Reading a nanobody interface on a META domain protein, one replacement at a time

The target is a META domain-containing protein from an unclassified Pseudoalteromonas; the sequence shown may be only one domain of it.

Target sequence: MRKNLILAMVLITGLTACAAQDQRTADALKFQHWYLTSIDGQAVKTDNTYVGFIDALQLNGHTGCNHFFASSKVEEQRLQVTNLGMTYRVCEGEVQRNESALLSTLKSSPLLQMDKETLTLTGAHTLTFVVGVAPGT

The site combines a strand surface with a neighboring loop. The strands present greasy and aromatic side chains (Phe31, Tyr50, Ile54, Phe69, Ala70) among polar ones (His62, His67, Asn60, Ser71), while the loop runs from Asn83 through Gly85, Met86 and Thr87 to Tyr88.

The binder is a nanobody, a single antibody domain that reaches its target mainly through three loops, CDR1 to CDR3. Residues are numbered sequentially along each chain, not by an antibody scheme.

Starting nanobody: QVQLQESGGGLVQAGGSLRLSCAASGSISSLDYMGWYRQAPGKQRELVAVILDSVIFYADSVKGRFTISRDNAKNTVYLQMDSLRPEDTAVYYCNAGLKGSPFAEYWGQGTQVTVSS

Structure prediction before any mutation:
Amino acid sequence: MRKNLILAMVLITGLTACAAQDQRTADALKFQHWYLTSIDGQAVKTDNTYVGFIDALQLNGHTGCNHFFASSKVEEQRLQVTNLGMTYRVCEGEVQRNESALLSTLKSSPLLQMDKETLTLTGAHTLTFVVGVAPGT
Amino acid sequence: QVQLQESGGGLVQAGGSLRLSCAASGSISSLDYMGWYRQAPGKQRELVAVILDSVIFYADSVKGRFTISRDNAKNTVYLQMDSLRPEDTAVYYCNAGLKGSPFAEYWGQGTQVTVSS
Repeated sequence: MRKNLILAMVLITGLTACAAQDQRTADALKFQHWYLTSIDGQAVKTDNTYVGFIDALQLNGHTGCNHFFASSKVEEQRLQVTNLGMTYRVCEGEVQRNESALLSTLKSSPLLQMDKETLTLTGAHTLTFVVGVAPGT
Repeated sequence: QVQLQESGGGLVQAGGSLRLSCAASGSISSLDYMGWYRQAPGKQRELVAVILDSVIFYADSVKGRFTISRDNAKNTVYLQMDSLRPEDTAVYYCNAGLKGSPFAEYWGQGTQVTVSS
């Protein structure tokens, strides 16, 4: 009886701590725009590529070419993106390559690392972002 | 620039229906997407539905009950809300973005929807 209760308390405490960290990460992502600054260590010169999160960690953004929307959640410090929809403009060259890198990374359950001003997603590519002001507010 | 005007909100009993409209005016030749968000008392704003070209996105909580549609000739987006539940009570906001400009996002003032049990 006591051994089983102690084991259950340890498991519950451990799961609660992991979920709490995921919730803190989700809270830090919300209500900000994260502007893409590099892909795999190479600087991105444009300032029009971003991901944004709102309540329920619903995701919106701009690839530099298209607007997109998705559902997301944080699990075990990874961003899980599902149900992604996007506009159909066709771009070429570096803009198309940046769009492809952004979208493939978002779909790869990337590892989240962040501080107050920077976000790093590590998955299909390694993407870095800086925080910026949300448009139209 | 762009002005968004919502209409069609009101009080309805659970199981009922409402149809929201959002008319866009101003510099609208470059609209890329339109959509609906909602904010319930004591909660943060959430996405309900978005229409991007021919692609439609719905929040899981409204799939099968809500239908978004767009009349490009009138630059108006509609949200048909069927099988309404008390949990759908919120202020509903129209939202729109422009092509080629990730910074030009517009919001309406909102319309109240109240679903009584």

In the starting model, CDR1 lies near target His67 and Phe69, CDR2 spans Phe69 and the 83–88 loop, and CDR3 reaches Tyr50 and His62. Every structure and every outcome here is computed by a model that scores predicted interfaces; none is measured. Each mutant is compared with the parent, the best design so far.

1. What if a CDR1 acid becomes a base, Asp32→Lys? In the parent, binder Asp32 hydrogen-bonds to target His67 and also rests against His67 and Thr87. Prediction: binding is reduced, and the parent stays. The model finds no dependable placement for the mutant, so its new contacts cannot be read. A likely reason is the reversal of charge, which removes the acid that suited His67.

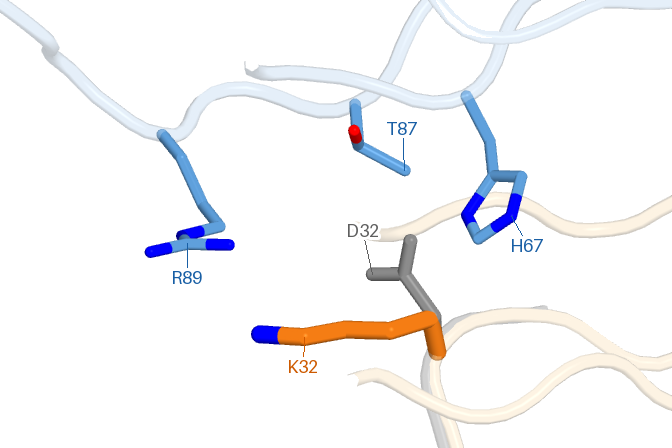
Binder Asp32→Lys, laid onto the earlier design's pose, with the old side chain in gray, the new one in orange and target His67, Thr87 and Arg89 in blue. The close-ups each come from a single predicted structure, whose polar contacts are dashed; the discussion ignores those that don't recur across predictions.

2. What if two contact residues become small or polar together, Asp32→Ser and Phe57→Gln? Asp32 has the His67 and Thr87 contacts just described; Phe57, in CDR2, packs against target Ala70 and Asn83. Prediction: the modelled interface deteriorates, and the parent is kept. Again no reliable pose emerges. Serine lacks the acid's charge and glutamine lacks the aromatic ring, so either loss may contribute; the pair cannot be separated.

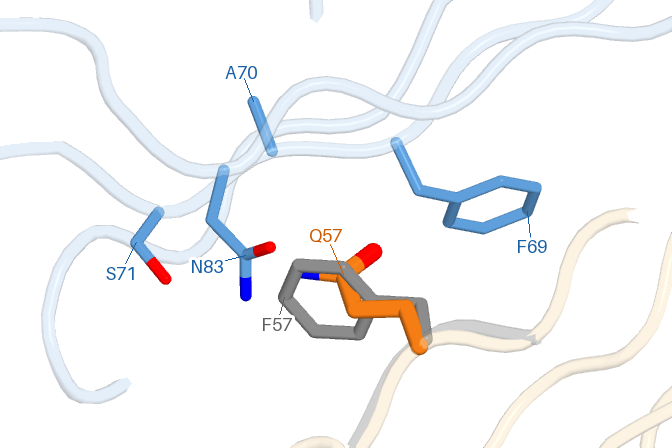
Binder Phe57→Gln, laid onto the earlier design's pose, near target Phe69, Ala70, Ser71 and Asn83.

3. Can aliphatic side chains serve at two loop positions, with Tyr58→Ile in CDR2 and Pro102→Leu in CDR3? Tyr58 makes only slight contact with target Asn83, whereas Pro102 packs against Asn48, Tyr50 and His62. Prediction: the double mutant is computed to be unfavorable, and the parent remains. The model gives no trustworthy pose, so the contacts do not say which replacement matters more. Disturbing the better-buried Pro102 is one possible cause.

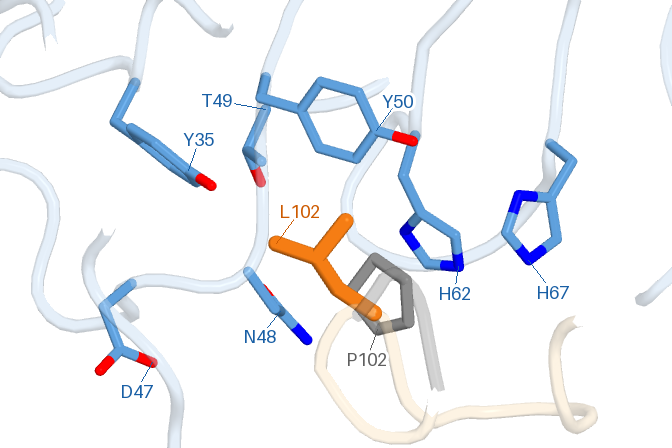
Binder Pro102→Leu near target Tyr35, Asp47, Asn48, Thr49, Tyr50, His62 and His67.

4. What does a large aromatic do in the proline's place, Pro102→Tyr? The parent's Pro102 sits against target Asn48, Tyr50 and His62. Prediction: binding is reduced, so the parent carries on. No settled pose is available for the mutant. Tyrosine is much bulkier than proline and lacks its rigid ring, so it may not fit the same space; that is an inference from size and shape alone.

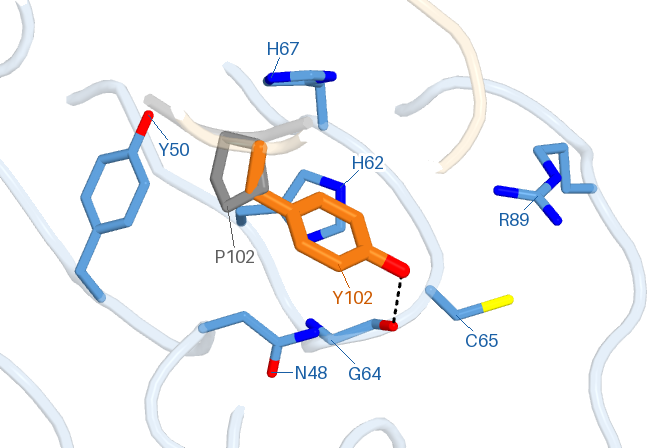
Binder Pro102→Tyr near target Asn48, Tyr50, His62, Gly64, Cys65, His67 and Arg89.

5. How does CDR3 respond to two trimmed side chains, Ser101→Gly and Phe103→Leu? Ser101 only grazes target His67, while Phe103 packs against Tyr35 and Pro135. Prediction: the modelled interface is worse than the parent's, and neither replacement is carried forward. The mutant has no pose firm enough to interpret. Added backbone freedom from glycine and the lost aromatic ring are both candidates, but the trial isolates neither.

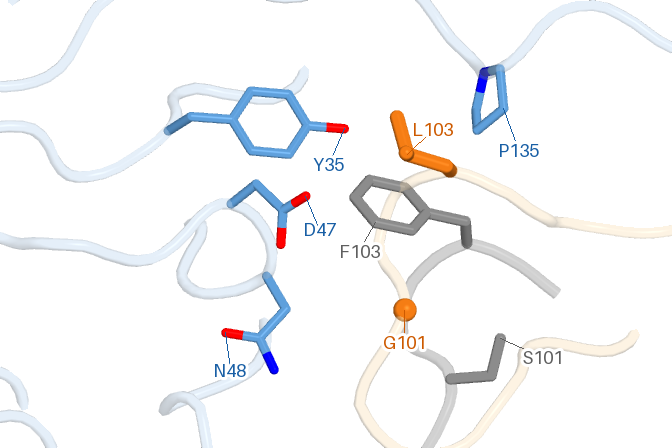
Binder Ser101→Gly and Phe103→Leu near target Tyr35, Asp47, Asn48 and Pro135.

6. Is similar shape enough at position 32, when Asp32→Asn is combined with Ala59→Leu? Asp32 hydrogen-bonds to target His67 and touches Thr87; Ala59, in CDR2, has a marginal contact with Gln58. Prediction: the pair is computed to be unfavorable, and the parent holds. No confident placement can be inspected. Asparagine is close to aspartate in size but uncharged, so lost charge may matter, though the bulkier Leu59 could equally be at fault.

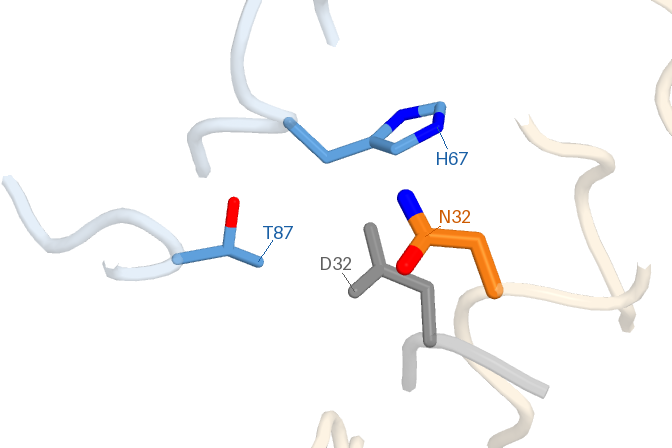
Binder Asp32→Asn near target His67 and Thr87.

7. What happens when CDR2 gains two aromatic rings, Leu52→Phe and Val55→Phe? Leu52 packs against target Phe69 and Thr87, and Val55 against Tyr88. Prediction: binding is improved, and this mutant becomes the parent. Phe52 keeps Phe69 and Thr87 and adds Met86; Phe55 now lies against Leu84 and Gly85. Elsewhere, Phe103 gains Tyr50, while Asp32 loses its hydrogen bond to His67. Larger greasy surfaces probably cover more of the loop, but the two replacements share the credit.

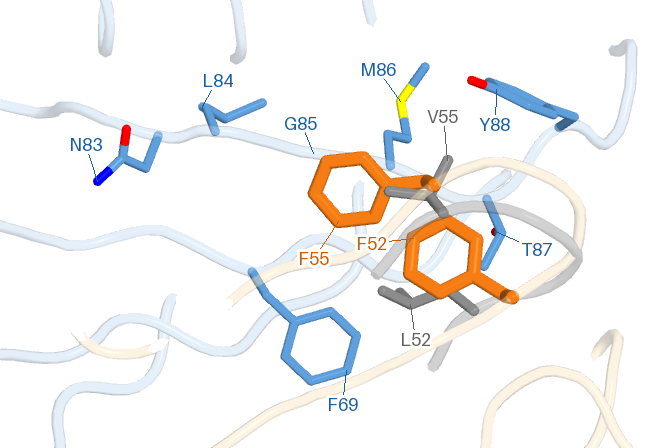
Binder Leu52→Phe and Val55→Phe near target Phe69, Asn83, Leu84, Gly85, Met86, Thr87 and Tyr88.

8. What follows if one aromatic shrinks and another grows, with Tyr33→Leu in CDR1 and Phe57→Trp in CDR2? Tyr33 packs against target His67 and Phe69, and Phe57 against Ala70 and Asn83. Prediction: the modelled interface improves by a large margin, and the mutant is the new parent. Leu33 keeps only Phe69. Trp57 adds Phe69 to its packing, and its side chain hydrogen-bonds to the backbone of Phe69 and Asn83. Phe55 also comes to rest on Phe69 and Met86. Tryptophan offers both a broad ring system and a polar NH, a plausible advantage here, yet the pair was tested only together.

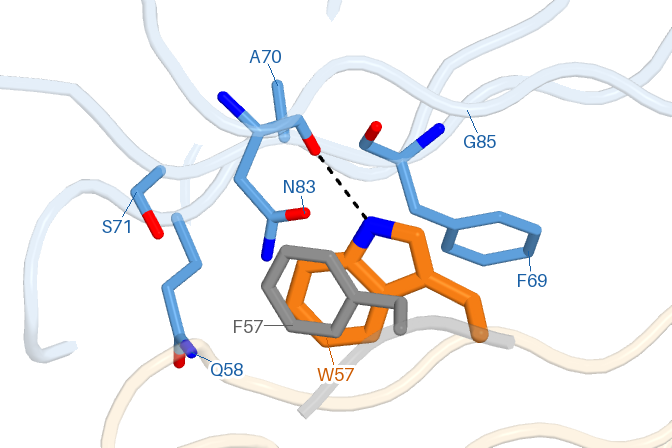
Binder Phe57→Trp near target Gln58, Phe69, Ala70, Ser71, Asn83 and Gly85.

9. Can CDR3 do without its large aromatic, Phe103→Gly? In this parent, Phe103 packs against target His33, Tyr35, Tyr50, Ala134 and Pro135. Prediction: the replacement is computed to be favorable, and it is carried forward. All that packing disappears, but the backbone of Gly103 hydrogen-bonds to Tyr50, and Pro102 packs on His62. Glycine's small size may let the loop come closer; the result shows that a longer contact list need not mean stronger predicted binding.

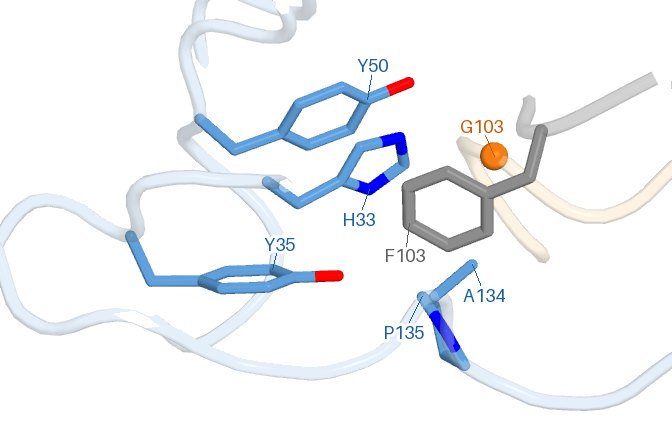
Binder Phe103→Gly near target His33, Tyr35, Tyr50, Ala134 and Pro135.

10. Are aliphatic chains as good as rings across CDR2, Phe52→Leu with Phe55→Leu? Phe52 now touches only target Thr87, whereas Phe55 packs against Phe69, Gly85, Met86, Thr87 and Tyr88. Prediction: binding is reduced, and the parent stays. Leu52 contacts His67 and Thr87, while Leu55 keeps most of its neighbors but loses Tyr88. Asp53 even gains a salt bridge with Arg89. The missing ring at 55 may outweigh these gains, though this mutant alone cannot show it.

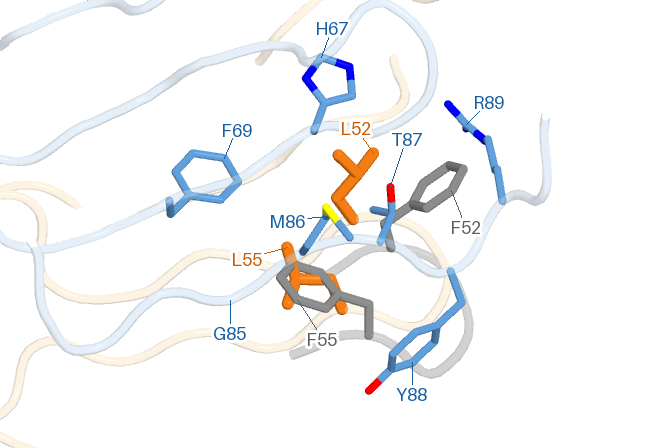
Binder Phe52→Leu and Phe55→Leu near target His67, Phe69, Gly85, Met86, Thr87, Tyr88 and Arg89.

11. Does one added hydroxyl help, Phe55→Tyr? Phe55 packs against target Phe69, Gly85, Met86, Thr87 and Tyr88. Prediction: binding is reduced, and strongly; the parent is unchanged. Yet Tyr55 keeps all five contacts, its side chain gains a hydrogen bond to the backbone of Met86, and Phe52 adds His67. The contacts therefore do not explain the drop. One possibility is the cost of burying a polar group in a largely greasy pocket.

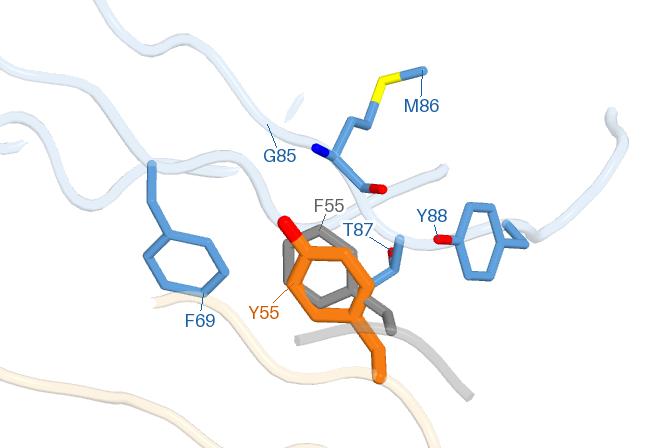
Binder Phe55→Tyr near target Phe69, Gly85, Met86, Thr87 and Tyr88.

12. What if bulk is added in two places, Leu33→Phe and Ser54→Arg? Leu33 packs against target Phe69, and Ser54 has a slight contact with Tyr88. Prediction: the double mutant is computed to be highly unfavorable, and the parent is retained. On paper it gains: Phe33 reaches His67 as well as Phe69, Arg54 packs on Tyr88, and Glu105 hydrogen-bonds to Asn60. Only Asp60's packing on Asn83 is lost. These contacts do not account for the result, and the two replacements cannot be told apart.

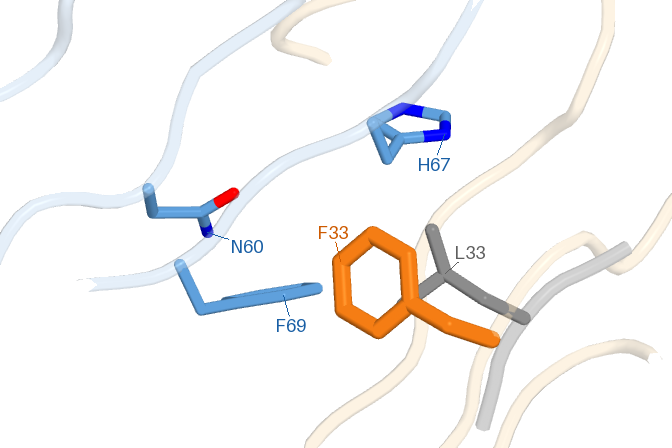
Binder Leu33→Phe near target Asn60, His67 and Phe69.

13. Can a flexible greasy chain stand in for the ring, Phe55→Met? Phe55 still has its five neighbors, from target Phe69 to Tyr88. Prediction: the modelled interface deteriorates sharply, and the parent survives. Met55 retains only Phe69 and Tyr88, the whole pose shifts, and Gly103 loses its backbone hydrogen bond to Tyr50. Methionine is greasy but not aromatic, and probably fills this spot less firmly.

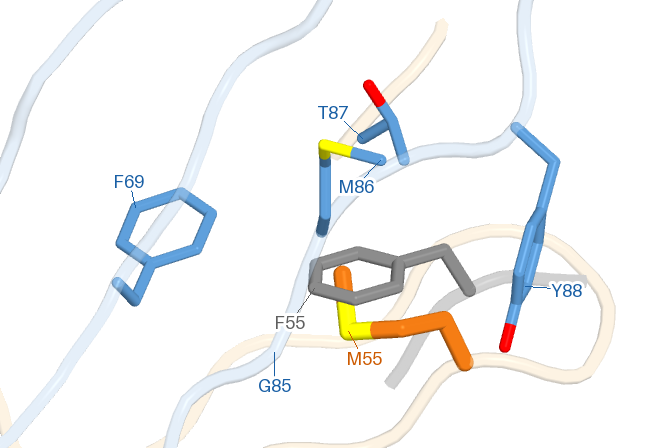
Binder Phe55→Met near target Phe69, Gly85, Met86, Thr87 and Tyr88.

14. What does position 52 do by itself, Phe52→Leu? Phe52 packs only against target Thr87. Prediction: binding is improved, and this mutant becomes the parent. Leu52 makes the same Thr87 contact, so the contact list gives no reason; a smaller side chain may simply suit the space better. The comparison with trial 10 is useful: with Leu52 in place, also changing Phe55 to leucine turns a predicted gain into a loss.

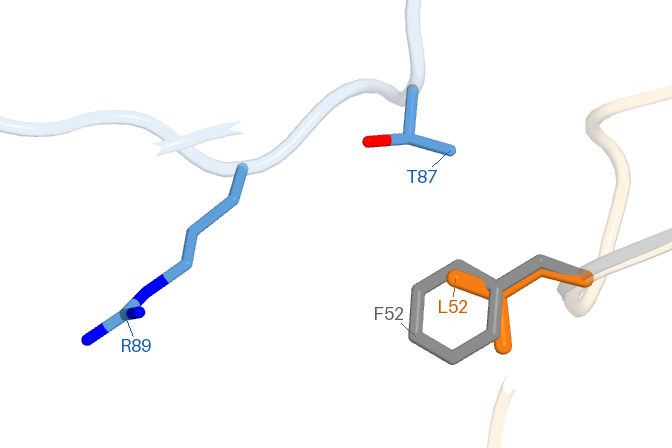
Binder Phe52→Leu near target Thr87 and Arg89.

15. What if CDR2 loses two rings, Phe55→Ile and Tyr58→Ser? Phe55 packs against its five target neighbors, and the backbone of Tyr58 hydrogen-bonds to Asn83. Prediction: binding is greatly reduced, and the parent stands. Ile55 has no lasting contact; neighboring Ile56 takes over Phe69, Met86 and Thr87. Leu52 loses Thr87, and Asp60 its hydrogen bond to Asn83. Ser58 keeps the backbone bond. Loss of the ring at 55 is a likely contributor, but Ser58 may add to the damage.

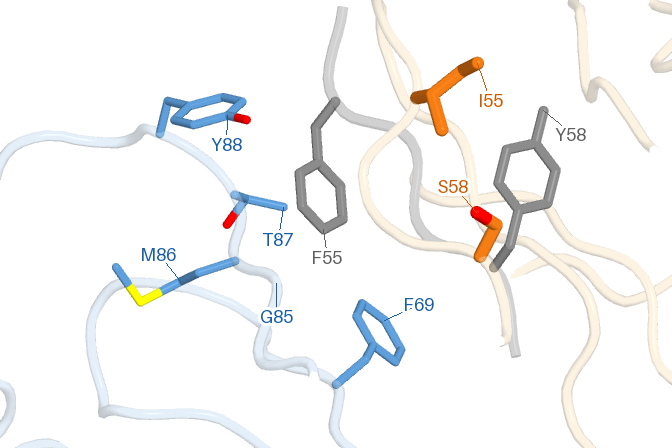
Binder Phe55→Ile and Tyr58→Ser near target Phe69, Gly85, Met86, Thr87 and Tyr88.

The overall best is the mutant from trial 14. Compared with the start it carries Tyr33→Leu, Val55→Phe, Phe57→Trp and Phe103→Gly, with the original leucine back at 52. Its predicted binding is far better than the starting design's.

Final nanobody: QVQLQESGGGLVQAGGSLRLSCAASGSISSLDLMGWYRQAPGKQRELVAVILDSFIWYADSVKGRFTISRDNAKNTVYLQMDSLRPEDTAVYYCNAGLKGSPGAEYWGQGTQVTVSS

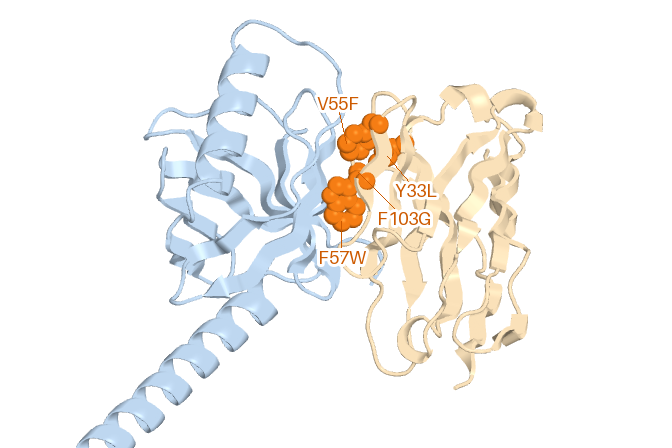
The whole final complex, with the target in pale blue, the binder in pale orange and the side chains that differ from the start as orange spheres.

What does this target want from a binder? The predictions favor a CDR2 that covers Phe69 and the 83–88 loop. Position 55 is the clearest case: they favor phenylalanine, and tyrosine or methionine alone is much worse, so both the ring and its lack of a hydroxyl seem to matter. Position 52 prefers leucine once Phe55 is present. At 57, a large aromatic looks best; tryptophan packs on Phe69, Ala70 and Asn83 and bonds to the Asn83 backbone, though it arrived together with Leu33. Leucine at 33, against Phe69, carries the same doubt.

In CDR3, the predictions favor keeping Pro102 beside His62 and a glycine at 103, whose backbone bonds to Tyr50. At the edge, Asp60 is worth keeping for its hydrogen bonds to Ser71 and Asn83. Asp32 is less certain: every replacement tried in the starting design is predicted to be worse, yet its own contacts fade in later models. What to avoid is polar or non-aromatic substitution at 55, bulk in place of Pro102, and trusting a gained contact as proof of a better binder.